Antibody Fv variants against a Bacillaceae metal ABC transporter ATPase

The target is a metal ABC transporter ATPase from Bacillaceae, or possibly one domain of it. Its binding site is largely helical, combining a basic stretch near the N terminus with an acidic stretch near the C terminus.

Target sequence: MLHKVKELQLANRMKKVLKRHGIEIAHQIPGRIRLKSPVWRNNPQMVNPLIQQFKNETRIFSIEYTAETGSLLINYDHSPVDHVMQLEAWVEKIESVSFEGEKR

Starting Fv: VH: EVTLKESGPALVKPTQTLTLTCTFSGFSLSSSDFAAGWIRQPPGKALEWLANIRGNDRKYYNPSLKNRLTISKDTSKNQVVLTMTNMDPVDTATYYCARVLAYLFEVWGQGTMVTVSS VL: DIQMTQSPSSLSASVGDRVTITCLASEDIDNELAWYQQKPGKAPKLLIYAAEYLESGVPSRFSGSGSGTDYTLTISSLQPEDFATYYCQQYDSRPFTFGGGTKVEIK

Predicted starting complex, target first:
Amino acid sequence: MLHKVKELQLANRMKKVLKRHGIEIAHQIPGRIRLKSPVWRNNPQMVNPLIQQFKNETRIFSIEYTAETGSLLINYDHSPVDHVMQLEAWVEKIESVSFEGEKR
Amino acid sequence: EVTLKESGPALVKPTQTLTLTCTFSGFSLSSSDFAAGWIRQPPGKALEWLANIRGNDRKYYNPSLKNRLTISKDTSKNQVVLTMTNMDPVDTATYYCARVLAYLFEVWGQGTMVTVSS
Amino acid sequence: DIQMTQSPSSLSASVGDRVTITCLASEDIDNELAWYQQKPGKAPKLLIYAAEYLESGVPSRFSGSGSGTDYTLTISSLQPEDFATYYCQQYDSRPFTFGGGTKVEIK
């Protein structure tokens, strides 16, 4: 209970960080999230920095890039990892991404 | 209960390198999800953030000091270490380590006073 | 860098008084603001996070409010143990920055 506000704040920070890079959450359900950006359309080098941040994450099962729509479909382990520290770590990975083309 | 304790020299001469150690009790730094940081406070002045480190070894530095700071961890000793080069009298301060949770400094050590003088 | 301007720098108050301390950020920090209490010779103690939520174990006489750039810490009925220096801190973006502090002294 005491950590619920901190978890919500971190989820909001994740959305803000994605938005700063021109990335929106197009669809989300437990264990599955679709990210989308216009600059990713037919442009894999623009999406690769984000993929690299999560390549060694054991809780991410797959990352599927669709070039035509500029989207990433991420399937991940949604089992109870409700620790504030884990959510914070993922936010920081996204924050650290240096996307080519500073139009983000 | 998590507690932190800073240790290091009380007196440093100008140009010397300061090394401070933060020892954690009640929490294992072997967790990949931990976060810790260092903050300093000159006497009678405001707090200044210095650096953070995470369990996955990701590091963040105050850009005003980035070329002078190194943060590291020694999980076998349950310690976080801060090194600051080229010390100057203006760096005289109490140095605190803290456990970070959701970007907040939730638990602080007692602090260690470092005086920089000839 | 986000500058945090805290006012007043000091105040004198009596036990039972309502005390209000303000913190102004140089840009919108989206409620990512913390308040700390520090007593002489002691480390800071986290009181409030996310502008308005009390950290565990903090008395209900402390409250936080605000949004955007303007934030307030209120002590509804000052107690003897509340005479301390209070700092705000933004954690919206690095470098994390603190206000200059407000010293609350006994009148």

Numbering runs sequentially along each chain and follows no antibody scheme. Binder residues are marked VH or VL, and unmarked residues belong to the target. At the start, acidic binder residues pair with target K6, R13 and K16, binder arginines pair with target E88, E92 and E95, and CDR-H3 touches both stretches.

All structures and binding outcomes come from a computational prediction of each variant's interface, not from measurement. Each trial alters the working design, initially the starting Fv, and changes are carried forward only where stated.

Trial 1 makes VH D33P + Y103R. VH D33 in CDR-H1 rests against target M85 and Q86. VH Y103 in CDR-H3 lies among L10, R13, E88 and E92, with a hydrogen bond to E95 and a backbone hydrogen bond with E88. The modelled interface deteriorates. The variant has no reliable placement on the target, and the effects of the two changes cannot be separated.

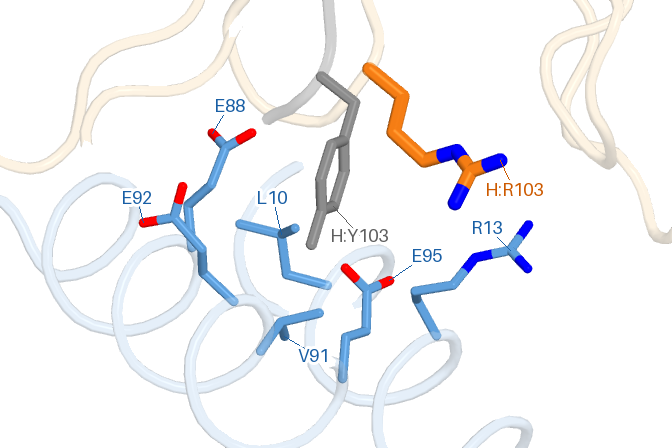
VH Y103R is shown with the old side chain in gray, the new one in orange and target residues, including R13, E88 and E95, in blue. In every panel, a dashed line is a polar contact in that particular model; the text counts only contacts that most of the models share.

Trial 2 introduces VL Y91S in CDR-L3, where the tyrosine packs against and hydrogen-bonds to target Q9 and shares a backbone hydrogen bond with R13. Computed binding goes down. The new contacts are uncertain, but serine is probably too small to cover Q9 as the ring does.

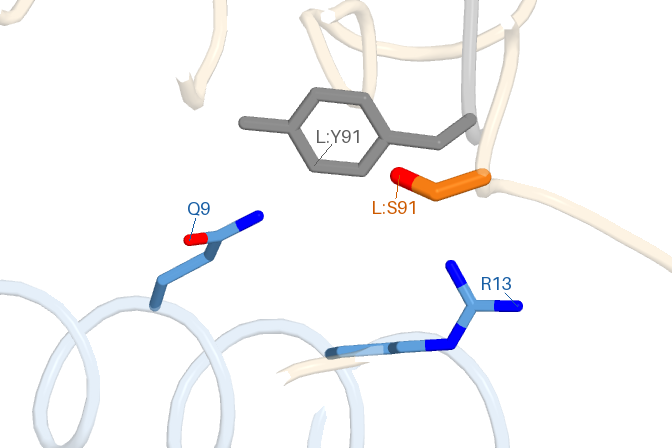
VL Y91S is shown beside target Q9 and R13.

Trial 3 combines VH Y60N + VL E55R. The CDR-H2 tyrosine leans on target E92, and the CDR-L2 glutamate forms a salt bridge with K6. The pair is predicted to weaken binding. No dependable pose emerges. An arginine facing K6 could turn attraction into repulsion, although the lost ring may also matter.

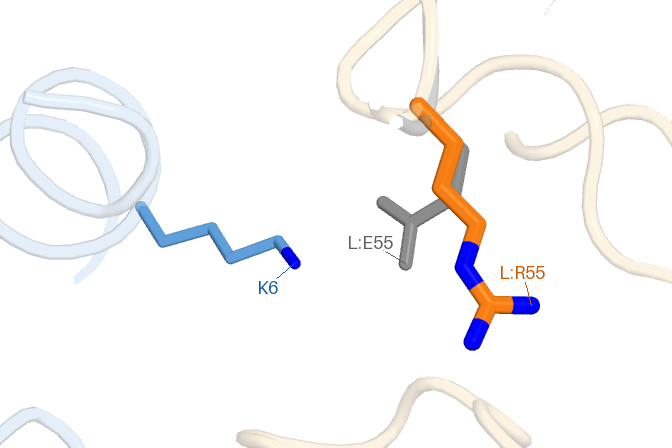
VL E55R appears near target K6, with the variant overlaid on the earlier design's pose.

In trial 4, VH Y103D puts aspartate in place of the ring lying among target L10, R13, E88 and E92. The modelled interaction gets weaker, and its geometry is unclear. A short carboxylate presumably loses the packing and may be repelled by the nearby glutamates.

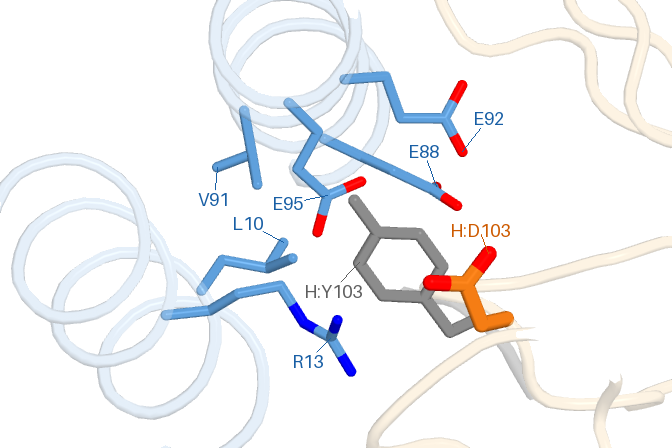
VH Y103D, superposed on the earlier design's pose, is shown with target L10, R13, E88 and E92.

Trial 5 tests VH F27M + Y103G. VH F27 in CDR-H1 touches target M85, while VH Y103 spans the two helical stretches. Together the changes are predicted to be damaging. The complex is too uncertain to assign contacts. Removing the tyrosine side chain is a plausible cause, but the methionine cannot be excluded.

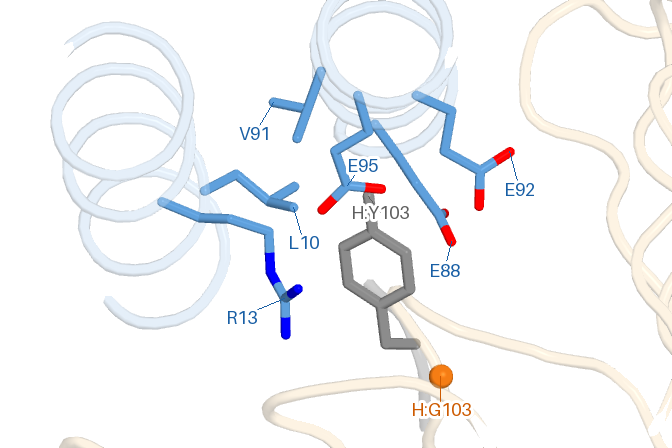
VH Y103G, overlaid on the earlier design's pose, appears among target L10, R13, E88 and E92.

Trial 6 makes VH F27L + R54K. The phenylalanine contacts target M85, and the CDR-H2 arginine lies along E88, A89 and E92, forming salt bridges with both glutamates. Computed binding drops, with no well-defined pose. Lysine keeps the charge but lacks arginine's broad guanidinium group, and leucine is smaller than phenylalanine, so either difference could be responsible.

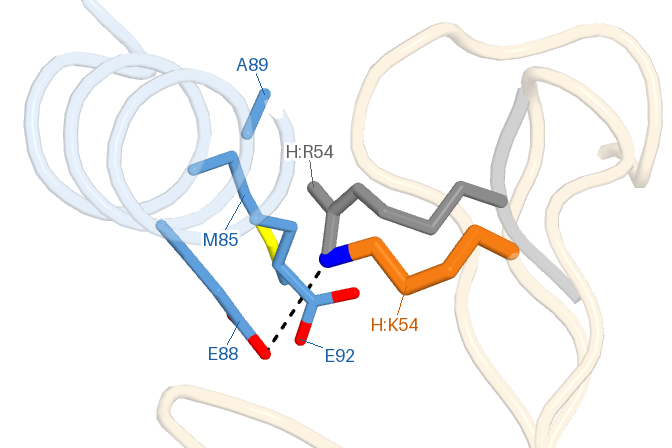
VH R54K is shown with target M85, E88, A89 and E92.

Trial 7 applies VH Y103P to the tyrosine that packs between target R13 and E92 and has a backbone hydrogen bond with E88. The modelled interface deteriorates sharply. No trustworthy arrangement is found. Proline lacks both the aromatic ring and a backbone NH, so it may disrupt packing, hydrogen bonding and loop shape at once.

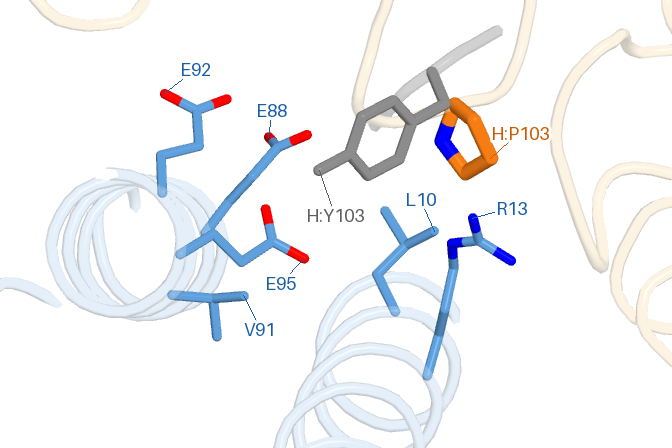
VH Y103P is drawn among target L10, R13, E88 and E92.

Trial 8 tests VH A102V in CDR-H3. The alanine sits against target K6 and L10 and makes a backbone hydrogen bond with E88. This change is predicted to weaken binding. The valine's contacts cannot be established, but the space may be too tight for a branched side chain.

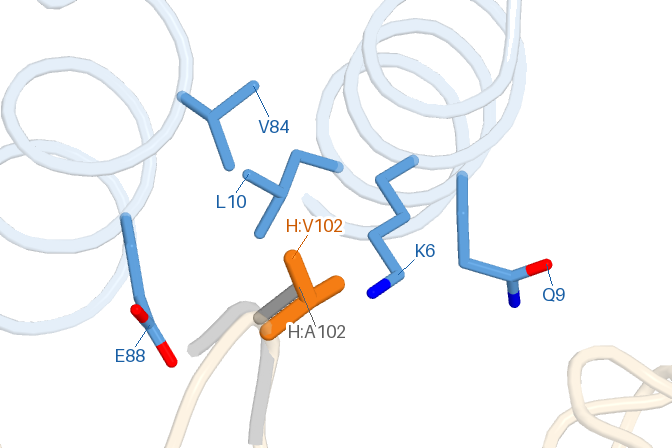
VH A102V is shown with target K6, Q9, L10, V84 and E88.

In trial 9, VH Y60D replaces the ring resting on target E92. Computed binding stays about level, and the change is not kept. The aspartate lies near the like charge of E92, and VH D33 now approaches D82. These apparently unfavorable pairings do not explain the result, which suggests that the ring contributes little.

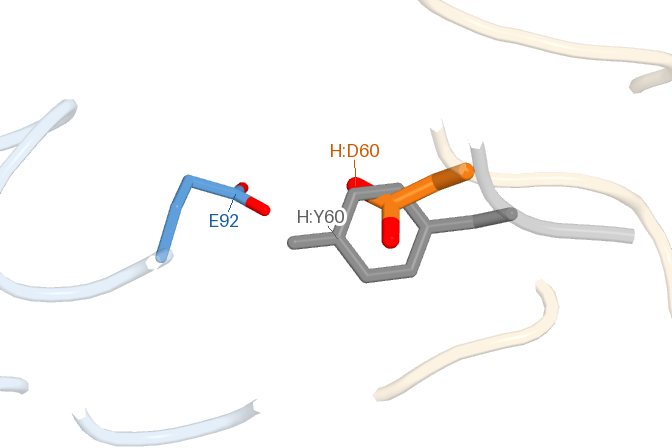
VH Y60D appears beside target E92.

Trial 10 makes VH L101Y in CDR-H3, where leucine touches target V84 and M85. The modelled interface improves, and the change enters the working design. Tyrosine retains those contacts, extends to H3, K6 and D82, and hydrogen-bonds to D82. Elsewhere, VL N31 gains a backbone hydrogen bond with Q9, while VH F27 leaves M85 and VH A102 leaves L10. The larger ring with its polar tip probably suits a hydrophobic patch edged by polar residues.

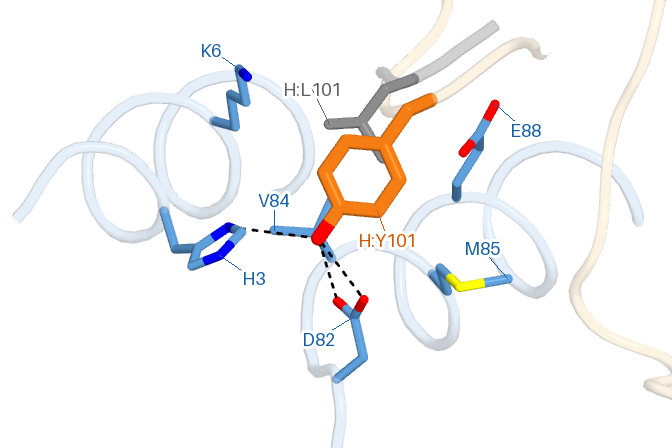
VH L101Y is shown with target H3, K6, D82, V84 and M85.

Trial 11 tests VH Y103R alone, replacing the ring that contacts target L10, R13, E88 and E92 and hydrogen-bonds to E95. The modelled interaction weakens. Arginine keeps the backbone bond with E88 and forms a salt bridge with E95, but packs only against the positively charged R13. Packing elsewhere on M85, S96 and Q9 is also lost. Reduced packing and charge repulsion seem to outweigh the new bridge.

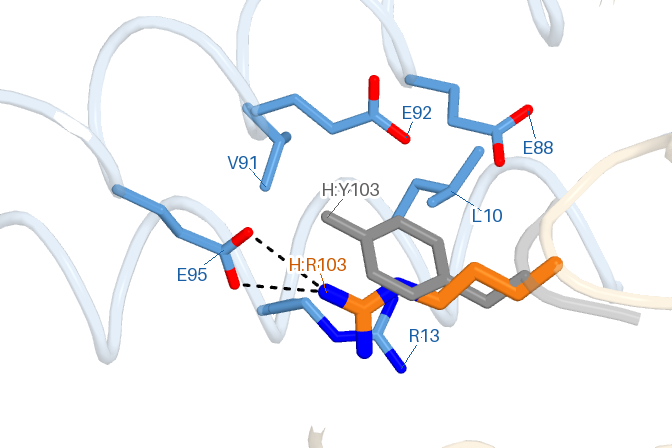
VH Y103R is drawn with target L10, R13, E88, E92 and E95.

Trial 12 combines VH Y60R + Y101K. VH Y60 touches target E92, and VH Y101 covers H3, K6, D82, V84 and M85. Computed binding goes down. The arginine forms a salt bridge with E92 as VH R54 loses its own. The lysine pairs with D82 and still meets V84 and M85, but no longer H3 or K6. That reduced coverage may be the cost, though neither change is isolated.

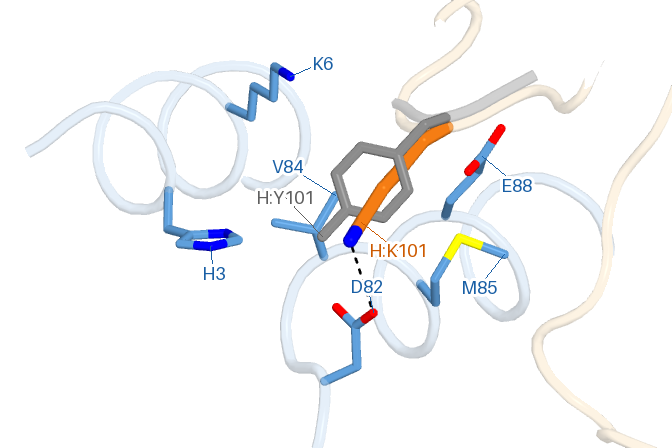
VH Y101K appears among target H3, K6, D82, V84 and M85.

Trial 13 introduces VH R58I in CDR-H2, where arginine hydrogen-bonds to target Q53 and S96 and rests against S96. The change is predicted to strengthen binding and joins the working design. Isoleucine gives up those contacts and lies against K93. It may suit the aliphatic part of that lysine while removing a positive charge from its vicinity.

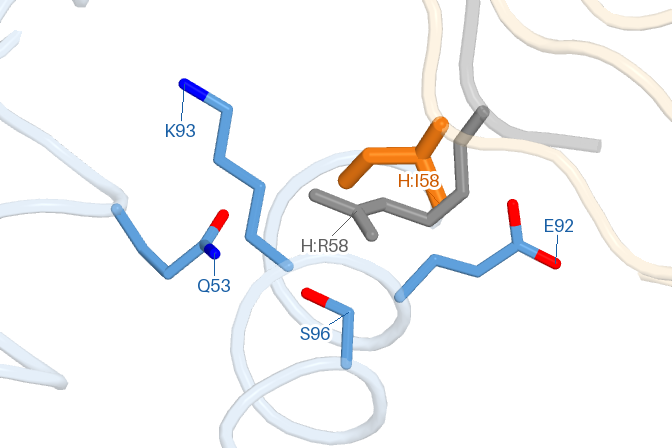
VH R58I is shown with target Q53, E92, K93 and S96.

In trial 14, VH Y103S replaces a ring that now touches target V91 as well as L10, R13, E88 and E92. The substitution is predicted to be damaging. Serine retains only the backbone hydrogen bond with E88. VL D92 loses its backbone bond with R13, and VL R94 comes close to that like-charged residue. The ring therefore seems both to fill space and to organize the surroundings of R13.

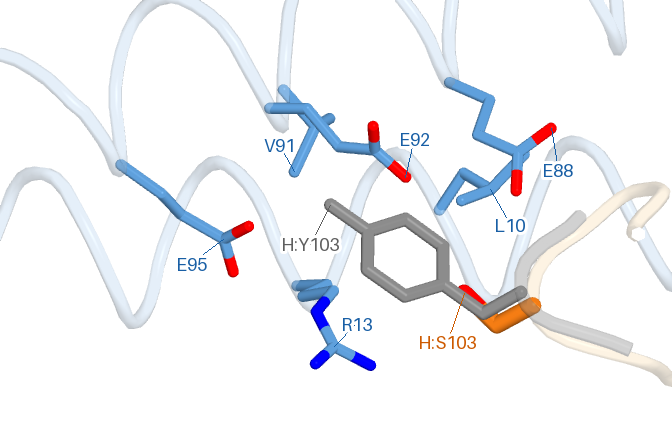
VH Y103S is drawn among target L10, R13, E88, V91 and E92.

Trial 15 makes VL Y91F, removing the hydroxyl from the tyrosine that packs against and hydrogen-bonds to target Q9. The change is predicted to be tolerated, with no clear gain, and is not kept. Phenylalanine loses the hydrogen bond to Q9 but preserves the packing and the backbone bond with R13. Taken with VL Y91S, this suggests that the ring matters more than its hydroxyl.

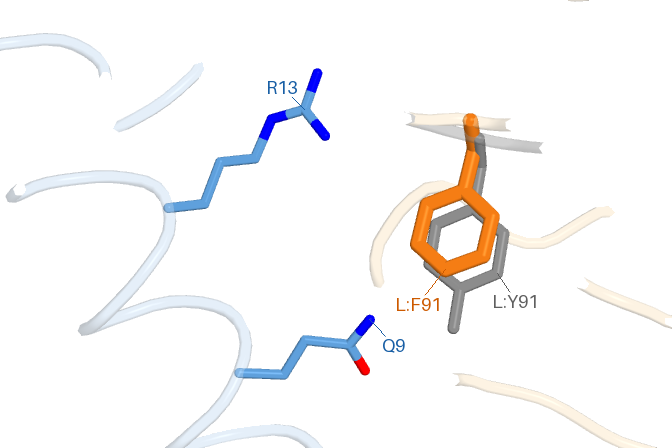
VL Y91F appears beside target Q9 and R13.

Trial 16 tests VL R94Y in CDR-L3, where arginine forms salt bridges with target E92 and E95. The modelled interaction is about as strong as before, and arginine stays. Tyrosine packs against and hydrogen-bonds to E92. VH Y103 switches its hydrogen bond from E95 to E92, while VH R54 and VH Y60 lose polar contacts with E92. Gains and losses around this glutamate probably cancel.

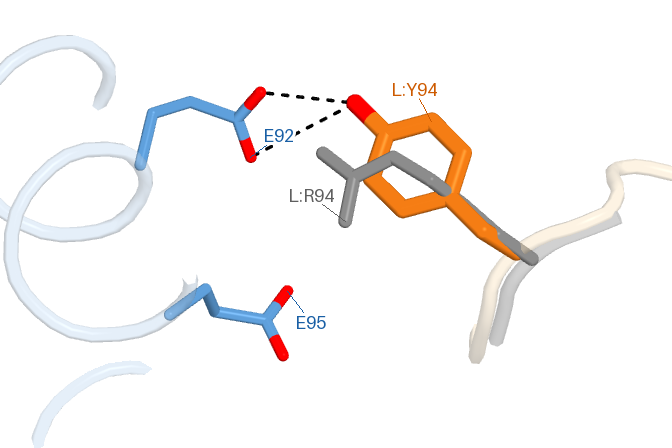
VL R94Y is shown with target E92 and E95.

Trial 17 places VL N31H in CDR-L1, where asparagine now only grazes target Q9. Computed binding is essentially unchanged, so the working design stands. Histidine makes a backbone hydrogen bond with Q9, as asparagine does in trial 10, suggesting that this contact does not require the new side chain.

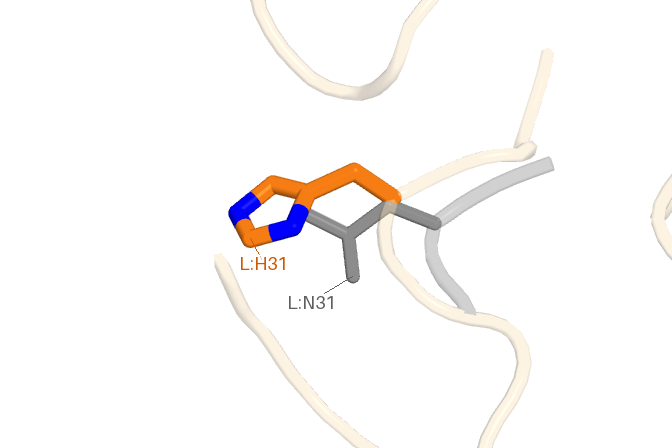
VL N31H is shown with no target residue near enough to be drawn.

Trial 18 combines VH Y60R + VL F96W. The tyrosine rests on target E92 and hydrogen-bonds to its backbone, while the CDR-L3 phenylalanine has no consistent target contact. The modelled interaction gets stronger, and both changes are kept. Arginine retains the backbone bond and adds a salt bridge with E92 and a hydrogen bond to S96, whereas tryptophan just brushes R13. VH I58 and VH Y103 gain contacts with E92, but VH R54 loses its bridge there, VH Y103 its backbone bond with E88, and VH D33 its packing on M85. Charge pairing is a plausible reason for the gain, yet VH Y60R also occurs in the unfavorable pair of trial 12, and neither change can be credited alone.

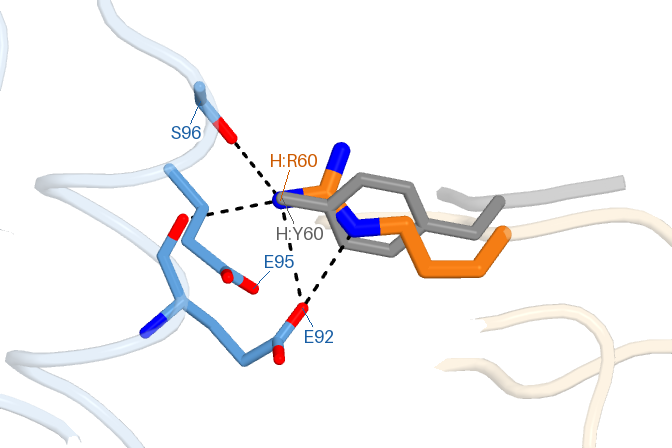
VH Y60R is drawn with target E92, E95 and S96.

The best design overall carries VH R58I + Y60R + L101Y and VL F96W. Its computed binding is far stronger than that of the starting Fv, and its interface is predicted with moderate confidence.

Final Fv: VH: EVTLKESGPALVKPTQTLTLTCTFSGFSLSSSDFAAGWIRQPPGKALEWLANIRGNDIKRYNPSLKNRLTISKDTSKNQVVLTMTNMDPVDTATYYCARVYAYLFEVWGQGTMVTVSS VL: DIQMTQSPSSLSASVGDRVTITCLASEDIDNELAWYQQKPGKAPKLLIYAAEYLESGVPSRFSGSGSGTDYTLTISSLQPEDFATYYCQQYDSRPWTFGGGTKVEIK

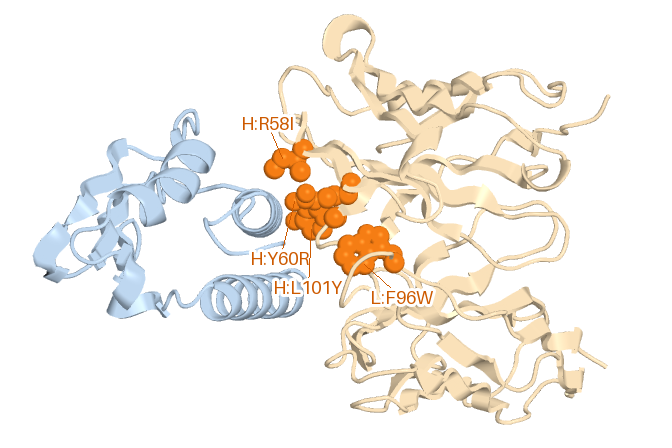
The whole final complex is shown with the target in pale blue, the binder in pale orange and side chains that differ from the start as orange spheres.

The predictions favor a binder centered on an aromatic CDR-H3. Tyrosine at VH 103 spans the two helical stretches and outranks every replacement tried, whether small, charged or proline. Tyrosine at VH 101 covers target V84 and M85 while reaching H3, K6 and D82, and alanine is preferred to valine at VH 102. VL 91 appears to need an aromatic ring against Q9, with the hydroxyl optional. In CDR-H2, the predictions favor isoleucine at VH 58 beside K93, and arginine at VH 60 beside E92 when accompanied by VL W96.

Around this core, the modelled charges are complementary: VH E106 and VL E55 face target K6, VL D30, VL E32 and VL D92 face the R13 and K16 patch, and VH R54 faces E88. Support for these positions is less direct, since VH R54 and VL E55 are altered only in paired trials and the others not at all. VL 31 tolerates histidine and VL 94 tolerates tyrosine, without predicted benefit. The predictions argue against removing the central rings or crowding VH 102, more tentatively against placing positive charges beside target K6 or R13, and most strongly against proline at VH 103.